The target is a YbjN domain-containing protein from Lactobacillales, or possibly one domain of it.

Target sequence: MDSINKAFNELLLERSFPLKQENITGGIMYKGQMDFGTKTVPFAISLISEQDQGIAQLAFYSIAQCISEDQRIKWLHFINEWNDIYGTGYYLCLGRDNQVYMRYVLSVSEQSVEQIFRGVILGSTLVKQVVTEIEIQFSEN

Starting minibinder, 64 residues: SMLEELFRVFDEPDDEKFARDLKRYLKDNGIVIRPDEDDDPDSPTNKGERSIFGDEYDDSILKR

The predicted pose of the binder on its target:
């Protein structure tokens, strides 16, 4: 285990924040789920490193599903507006299998792995806000 | 607002204060975070999205 992932593992233990781990090329993927009552969002942190530099990619999956081509433009407009209005560095995508998901990418060092942990917490709040907005704007009539 | 409060916490210079307040923030926002215990091969975290840096860029959806 490289020093950046080792530091992040130690942080997760200190915070009593266990995540399922899987080895990936260049690092470790940490897997979890966020539950907002009626909605569960799987998420992953891919933490890869080269020497003393790391990149963490946070992904929050299955926020919504585009189920038809007629809806596609509506989803792209919603995604663009959300990304533009909030400007948080987190961004929504219409991705593989027409899923709406959120991503956030940050550089880290052994000394700044706390920012990954904080990134998950801020991300969870932003996902909750997106789910609420979708429930408001995408009620079918 | 929840976003304003969270940004204030995100900027908190004291990492230990942030950690002490973490469970309160999650509870106040009705958020439960736990390990992924799903072994379903169709789960997004288990399916071909494991290496997001080398994963598919889904340009084909934008053309339809």
């Amino acid at each position: 285990m490289d020093s950046i992932n080792k530091a992040f593992n130690e942080l997760l233990l200190e915070r009593s924040f266990p995540l399922k781990q899987e080895n990936i090329t260049g690092g470790i993927m940490y897997k979890g789920q966020m539950d907002f009552g009626t909605k569960t969002v799987p998420f992953a942190i891919s933490l890869i490193s080269e020497q003393d530099q790391g990149i963490a990619q946070l992904a929050f999956y299955s926020i919504a599903q585009c189920i038809s081509e007629d809806q596609r433009i509506k989803w792209l407009h919603f995604i663009n507006e959300w990304n533009d209005i909030y400007g948080t560095g987190y961004y929504l995508c219409l991705g593989r299998d027409n899923q709406v998901y959120m991503r956030y990418v940050l550089s880290v060092s052994e000394q700044s792995v706390e920012q990954i942990f904080r990134g998950v917490i801020l991300g969870s709040t932003l996902v909750k806000q997106v789910v609420t907005e979708i429930e408001i704007q995408f009620s079918e009539n | 607002s929840m976003l304003e409060e969270l940004f204030r916490v995100f900027d908190e210079p004291d990492d230990e204060k942030f950690a002490r307040d973490l469970k309160r923030y999650l509870k106040d926002n009705g958020i439960v975070i736990r390990p992924d215990e799903d072994d379903d091969p169709d789960s997004p975290t288990n399916k071909g999205e494991r290496s997001i840096f080398g994963d598919e860029y889904d340009d084909s959806i934008l053309k339809r």

The site spans a helical face of the target, including F117, R118, I121 and T125, and a sheet that carries P42, A44, A59 and Y61. The binder's first two helices lie against the helical face and its third rests on the sheet. Between them, a short binder strand and the loop after it pair with the target backbone at K31, Q33 and D35.

All structures and binding effects here are computed, not measured. Each mutant is built on and compared with the reference, the best design so far.

## Mutant 1: positions 47 and 62

The predicted outcome of K to L at position 47 with L to R at position 62 is no real change in binding. Neither original residue has a steady target contact, and the mutant cannot be placed reliably, so its contacts are unknown. The starting design remains the reference.

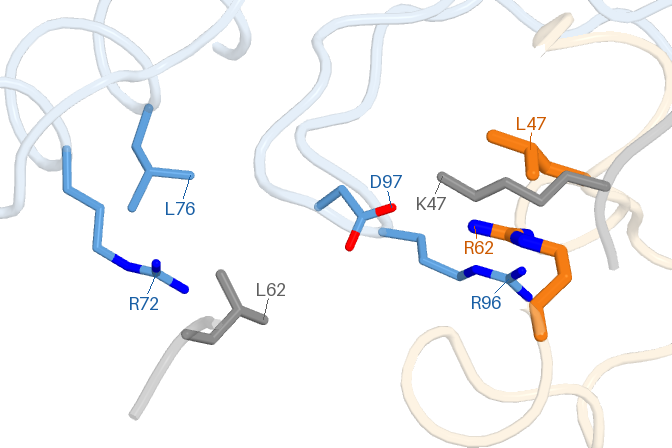
K to L at 47 and L to R at 62, overlaid on the earlier pose, with old side chains gray, new ones orange, and target R72, L76, R96 and D97 blue. These views use one predicted model apiece and draw its polar contacts as dashes; some don't hold up in repeat predictions, and the text doesn't count them.

## Mutant 2: positions 2 and 53

With M to T at position 2 and F to M at position 53, the modelled grip neither tightens nor loosens. In the reference, binder M2 rests on target T125 and binder F53 on target I48, I55 and Q57. The mutant's pose is too uncertain to say what replaces these contacts, and it is set aside.

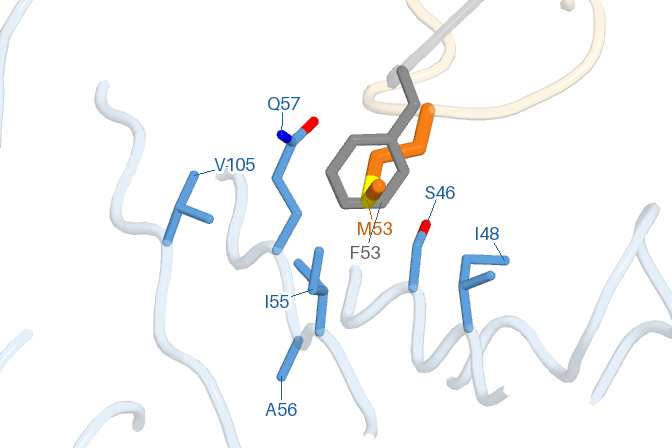
F to M at 53, with target S46, I48, I55 and Q57.

## Mutant 3: position 49

In a word, the prediction for E to F at position 49 is better. In the third helix, the glutamate lies against target Y61 and makes a backbone hydrogen bond to it. The phenylalanine spreads over target P42, F43, A44, A59 and Y61, a largely nonpolar patch that probably suits a ring better than a charge. Binder F53 also gains target M29 and A44, while binder T45 lets go of target K31. This mutant becomes the reference.

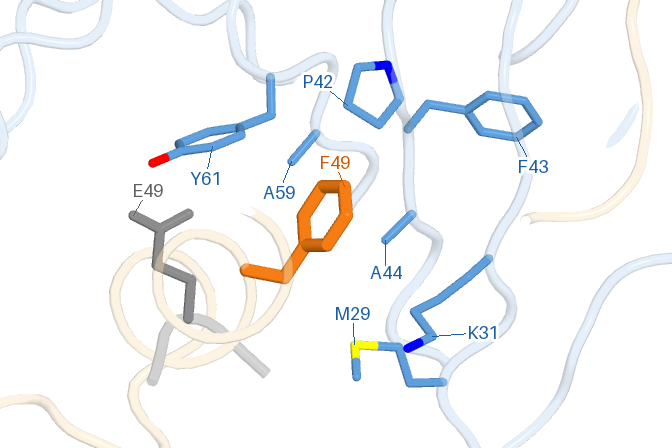
E to F at 49, with target P42, F43, A44, A59 and Y61.

## Mutant 4: position 23

K to R at position 23 matches the reference in predicted binding. The lysine, in the second helix, has no steady partner, whereas the arginine hydrogen bonds to the backbone of target R15. Binder I31 meanwhile loses target F36. The new bond brings no evident net benefit, and the lysine stays.

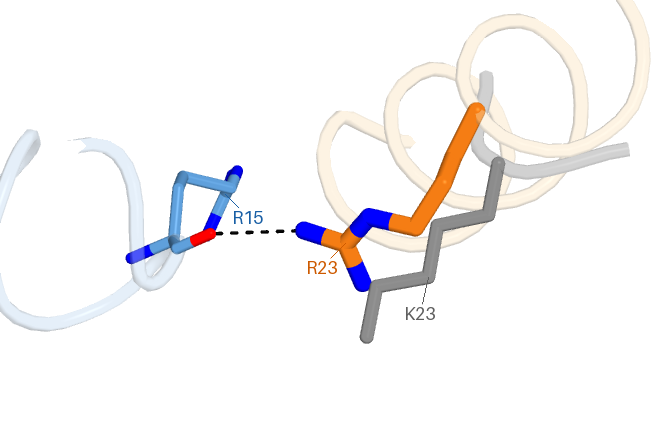
K to R at 23, with target R15.

## Mutant 5: position 57

The computed outcome of Y to E at position 57 is essentially unchanged binding. This loop tyrosine only grazes target R96 and the glutamate makes no lasting contact, so there seems to be little to lose. The substitution is not kept.

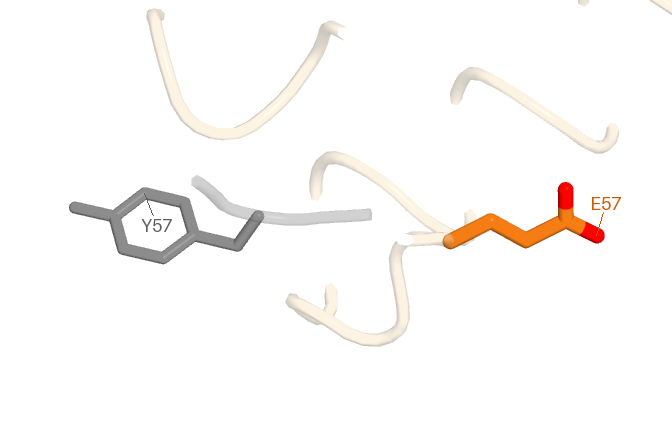
Y to E at 57, with the old binder overlaid on the new pose and no target residue near enough to draw.

## Mutant 6: position 2

M to Y at position 2 leaves the expected grip about where it was. The methionine, in the first helix, sits against target Q129, while the tyrosine just brushes target T125. The ring apparently finds no snug seat, and the reference stands.

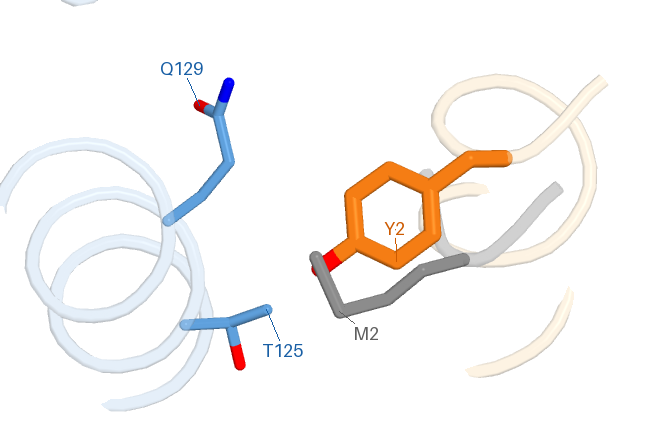
M to Y at 2, with target T125 and Q129.

## Mutant 7: positions 19 and 25

In short, A to M at position 19 with Y to F at position 25 is predicted to be far better. Both sit in the second helix. The alanine touches only target R15, whereas the longer methionine also reaches target F117, plausibly burying more nonpolar surface. At 25, the ring stays against target T125 but gives up its hydrogen bond.

The first helix shifts its contacts too: binder M2 gains target T125 and K128, and binder L3 trades target Y86 for L126. Neither substitution is tested alone, so the gain belongs to the pair, and both enter the reference.

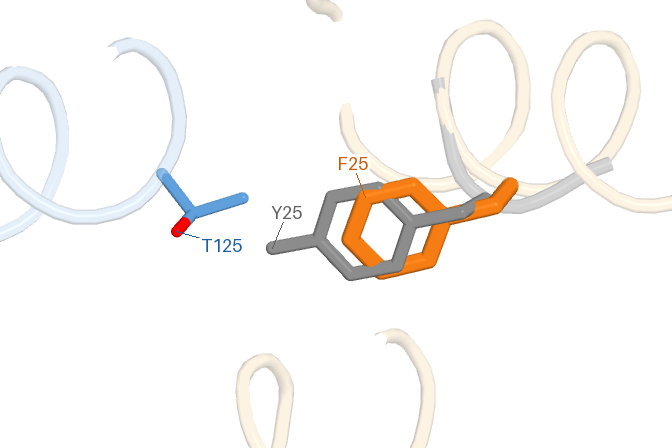
Y to F at 25, with target T125.

## Mutant 8: position 49

F to N at position 49 underperforms the reference in predicted binding. The asparagine holds none of the ring's contacts with target P42, F43, A44, A59 and Y61, and nearby binder I52 loses target Y61 and Y101. Since glutamate and asparagine both trail phenylalanine, this patch appears to prefer a large nonpolar side chain. Binder F49 stays.

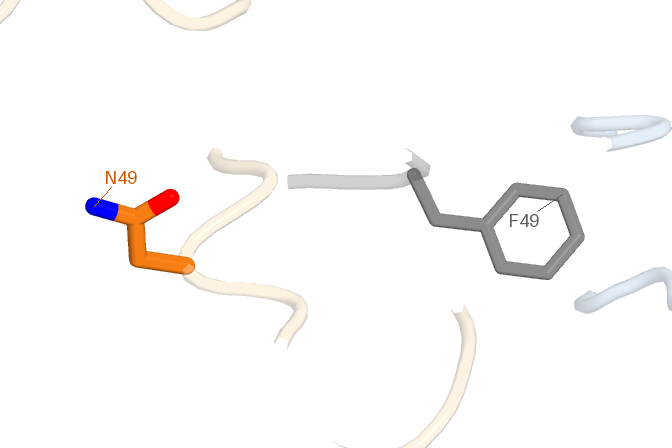
F to N at 49, with the old binder overlaid on the new pose and no target residue within drawing range.

## Mutant 9: positions 22 and 52

The predicted outcome of L to P at position 22 with I to W at position 52 is a large loss of binding. The proline meets target F117 and I121 as the leucine does, but it lacks a backbone NH and may destabilize the second helix. In the third helix, the bulkier tryptophan keeps target A59 and Y101 and exchanges Y61 for R103. Either substitution could be responsible, and neither is kept.

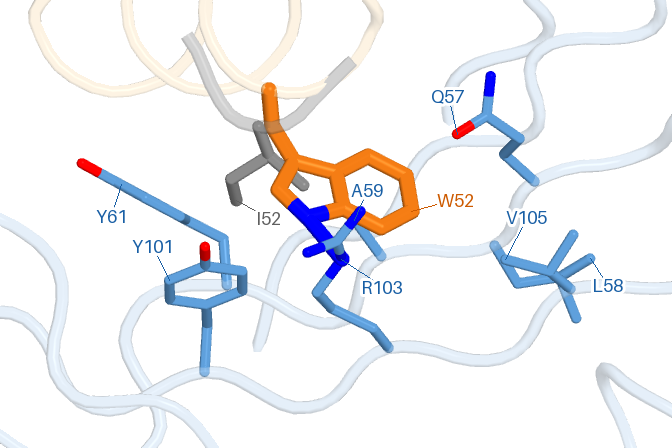
I to W at 52, with target A59, Y61, Y101 and R103.

## Mutant 10: positions 26 and 39

With L to M at position 26 and D to P at position 39, the modelled grip holds about level. The leucine, in the second helix, skims target I121 and S124, and the methionine settles against I121. In the loop, proline gives up the aspartate's salt bridge to target K20, but binder D36 forms one instead, which may compensate. The reference is unchanged.

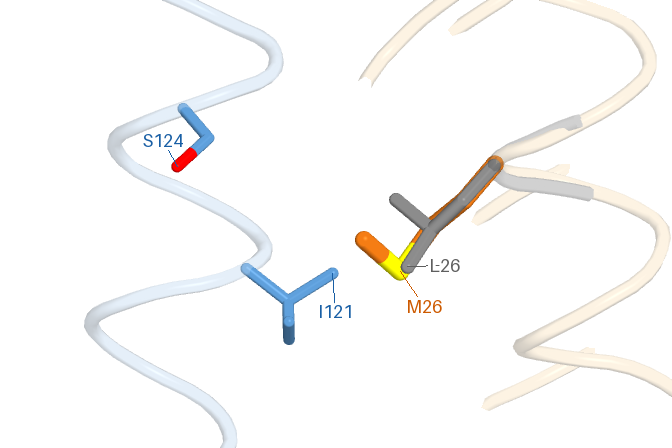
L to M at 26, with target I121 and S124.

## Mutant 11: positions 32 and 57

In a word, the prediction for V to T at position 32 with Y to F at position 57 is neutral. Binder position 32 bonds to target D35 backbone to backbone, which both of these strand-friendly residues can do. At 57, contact with target R96 becomes fainter at no clear cost. Neither substitution is carried forward.

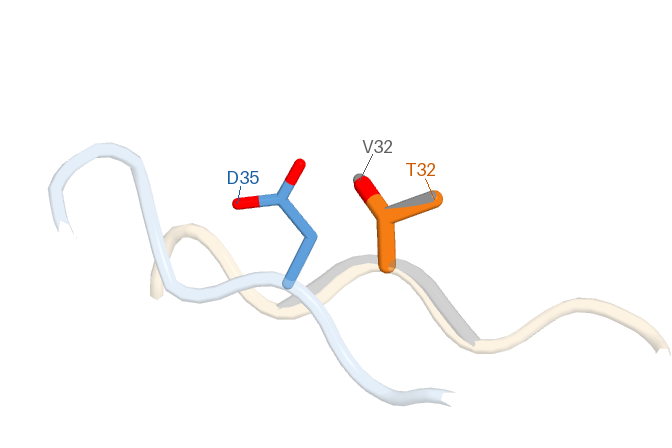
V to T at 32, with target D35.

## Mutant 12: positions 31 and 50

I to Y at position 31 with R to N at position 50 falls far below the reference in computed binding. The isoleucine, just before the binder strand, nestles among target F36, S124, T125 and K128. The tyrosine contacts target M34, F36 and K128 and hydrogen bonds to T125, while binder I33 loses target M34, perhaps through crowding. In the third helix, the arginine has no steady contact and the asparagine grazes target M29. Asparagine is also a poorer helix former, so the loss cannot be assigned to one position. Both substitutions are dropped.

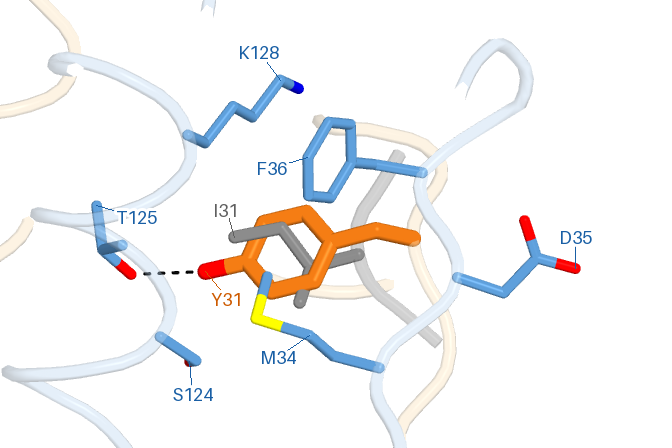
I to Y at 31, with target M34, F36, S124, T125 and K128.

## Mutant 13: positions 36 and 37

The predicted outcome of D to S at position 36 with E to Q at position 37 is a gain in binding. In the loop after the strand, the serine keeps the aspartate's backbone pairing with target K31 and its contact with G32, and adds target K20. Where the glutamate hardly reaches target Q33, the glutamine lies against it and makes a backbone hydrogen bond. Removing charge from this very acidic loop may help it settle along the target strand, though the two effects are not separated. Both substitutions join the reference.

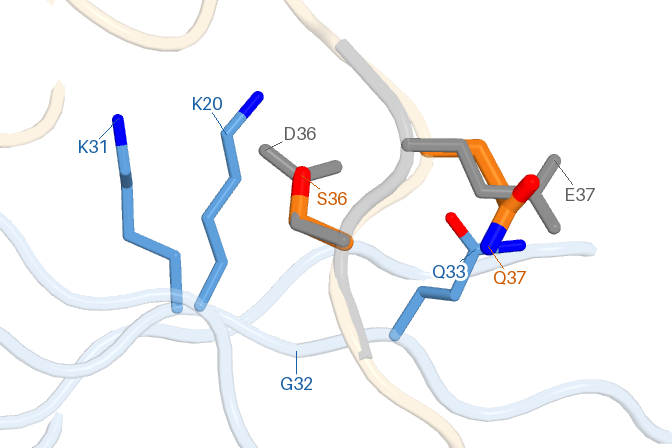
D to S at 36 and E to Q at 37, with target K20, K31, G32 and Q33.

## Mutant 14: positions 18 and 53

With F to Q at position 18 and F to H at position 53, the modelled grip loosens. Binder F18, in the second helix, lies against target R15, F117 and R118; the glutamine loses F117 and only brushes R15, E114 and R118. At 53, histidine retains target M29, S46 and Q57 but loses A44, I45, L58 and A59. Both sites give up nonpolar packing, a likely cause, and the reference stands.

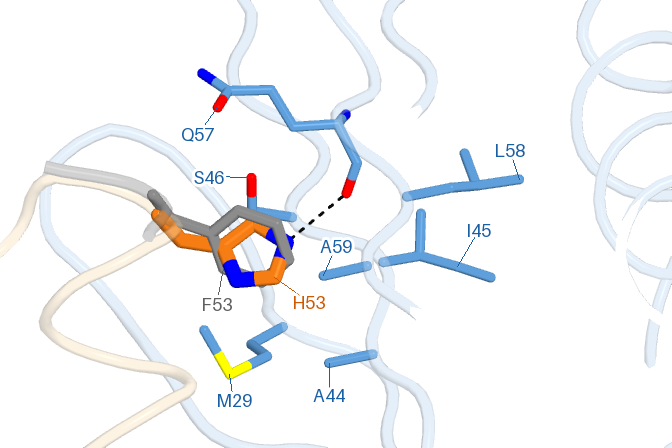
F to H at 53, with target M29, A44, S46, Q57 and A59.

## Mutant 15: positions 18 and 53

Summed up, F to L at position 18 with F to H at position 53 is predicted to be worse. Leucine is nonpolar, yet it too misses target F117 and merely skims R15, E114 and R118. The histidine hydrogen bonds to target S46, but its footprint shrinks to target M29 and S46. Because this mutant and the previous one share the histidine, the cost of changing position 18 alone is unknown. Both phenylalanines stay.

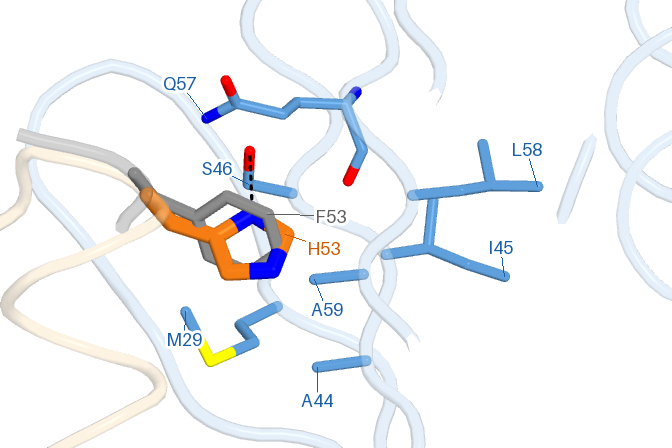
F to H at 53, with target M29, A44, I45, S46 and Q57.

## Mutant 16: positions 33 and 39

I to M at position 33 with D to A at position 39 is level with the reference in predicted binding. In the strand, methionine keeps the isoleucine's contacts with target F17 and F43 and adds M34 and S124. The alanine loses the salt bridge to target K20. The effects may cancel or may both be small, and neither substitution is kept.

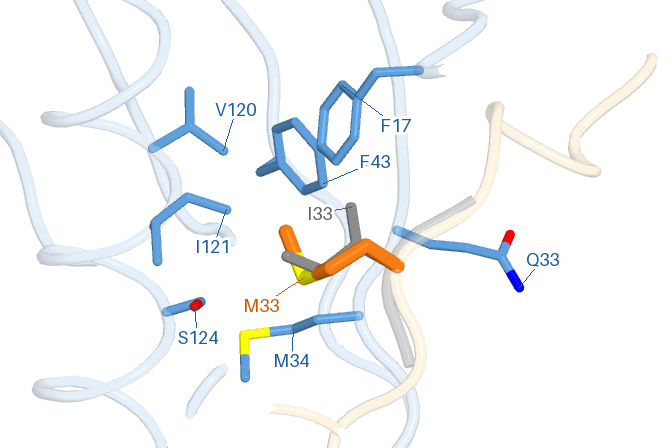
I to M at 33, with target F17, M34, F43 and S124.

## Mutant 17: positions 29 and 55

The expected outcome of N to S at position 29 with D to M at position 55 is no real change in binding. Serine preserves the backbone hydrogen bond from the second helix to target K128. The loop aspartate scarcely meets target I24, whereas methionine rests on target I24 and M29. The contacts do not explain why this adds no net gain, and the reference is retained.

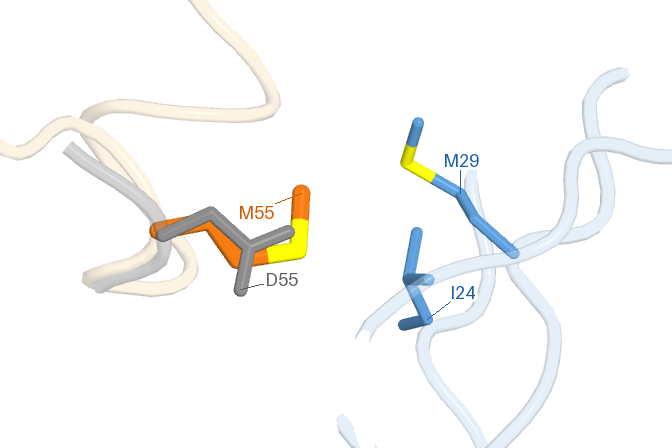
D to M at 55, with target I24 and M29.

## The best design and what the target favors

Best design overall: SMLEELFRVFDEPDDEKFMRDLKRFLKDNGIVIRPSQDDDPDSPTNKGFRSIFGDEYDDSILKR

This is mutant 13, predicted to bind far better than the start. It carries A to M at position 19, Y to F at 25, D to S at 36, E to Q at 37 and E to F at 49.

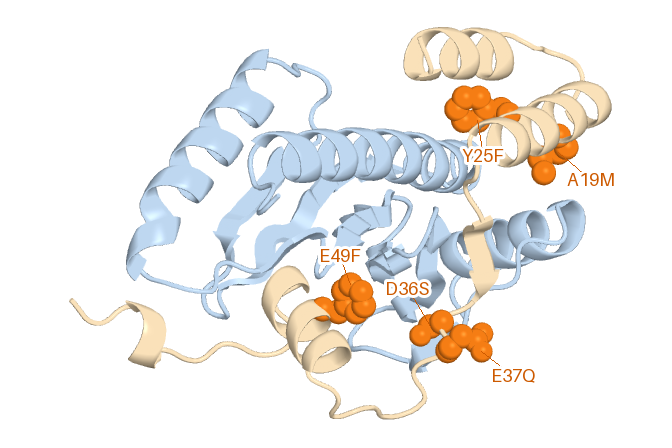
The whole final complex, with the target pale blue, the binder pale orange, and side chains that differ from the start as orange spheres.

On the target's sheet, the predictions favor broad nonpolar cover from binder F49, I52 and F53, with the clearest evidence for phenylalanine at 49. On the helical face, they favor hydrophobic binder residues F18, M19 and L22 around target F117, with M19 supported only as a pair with F25. Between these patches, binder positions 32, 34 and 36 supply backbone pairing, and neutral S36 and Q37 together are preferred over acidic residues.

The predictions argue against glutamate or asparagine at binder position 49, and against replacing F18 and F53 together with smaller or more polar residues. They most strongly disfavor proline at 22 combined with tryptophan at 52, and tyrosine at 31 combined with asparagine at 50. The substitutions tried at binder positions 2, 23, 39, 55 and 57 make little predicted difference, so the priority is well-fitted nonpolar side chains on both patches, joined by an intact strand pairing.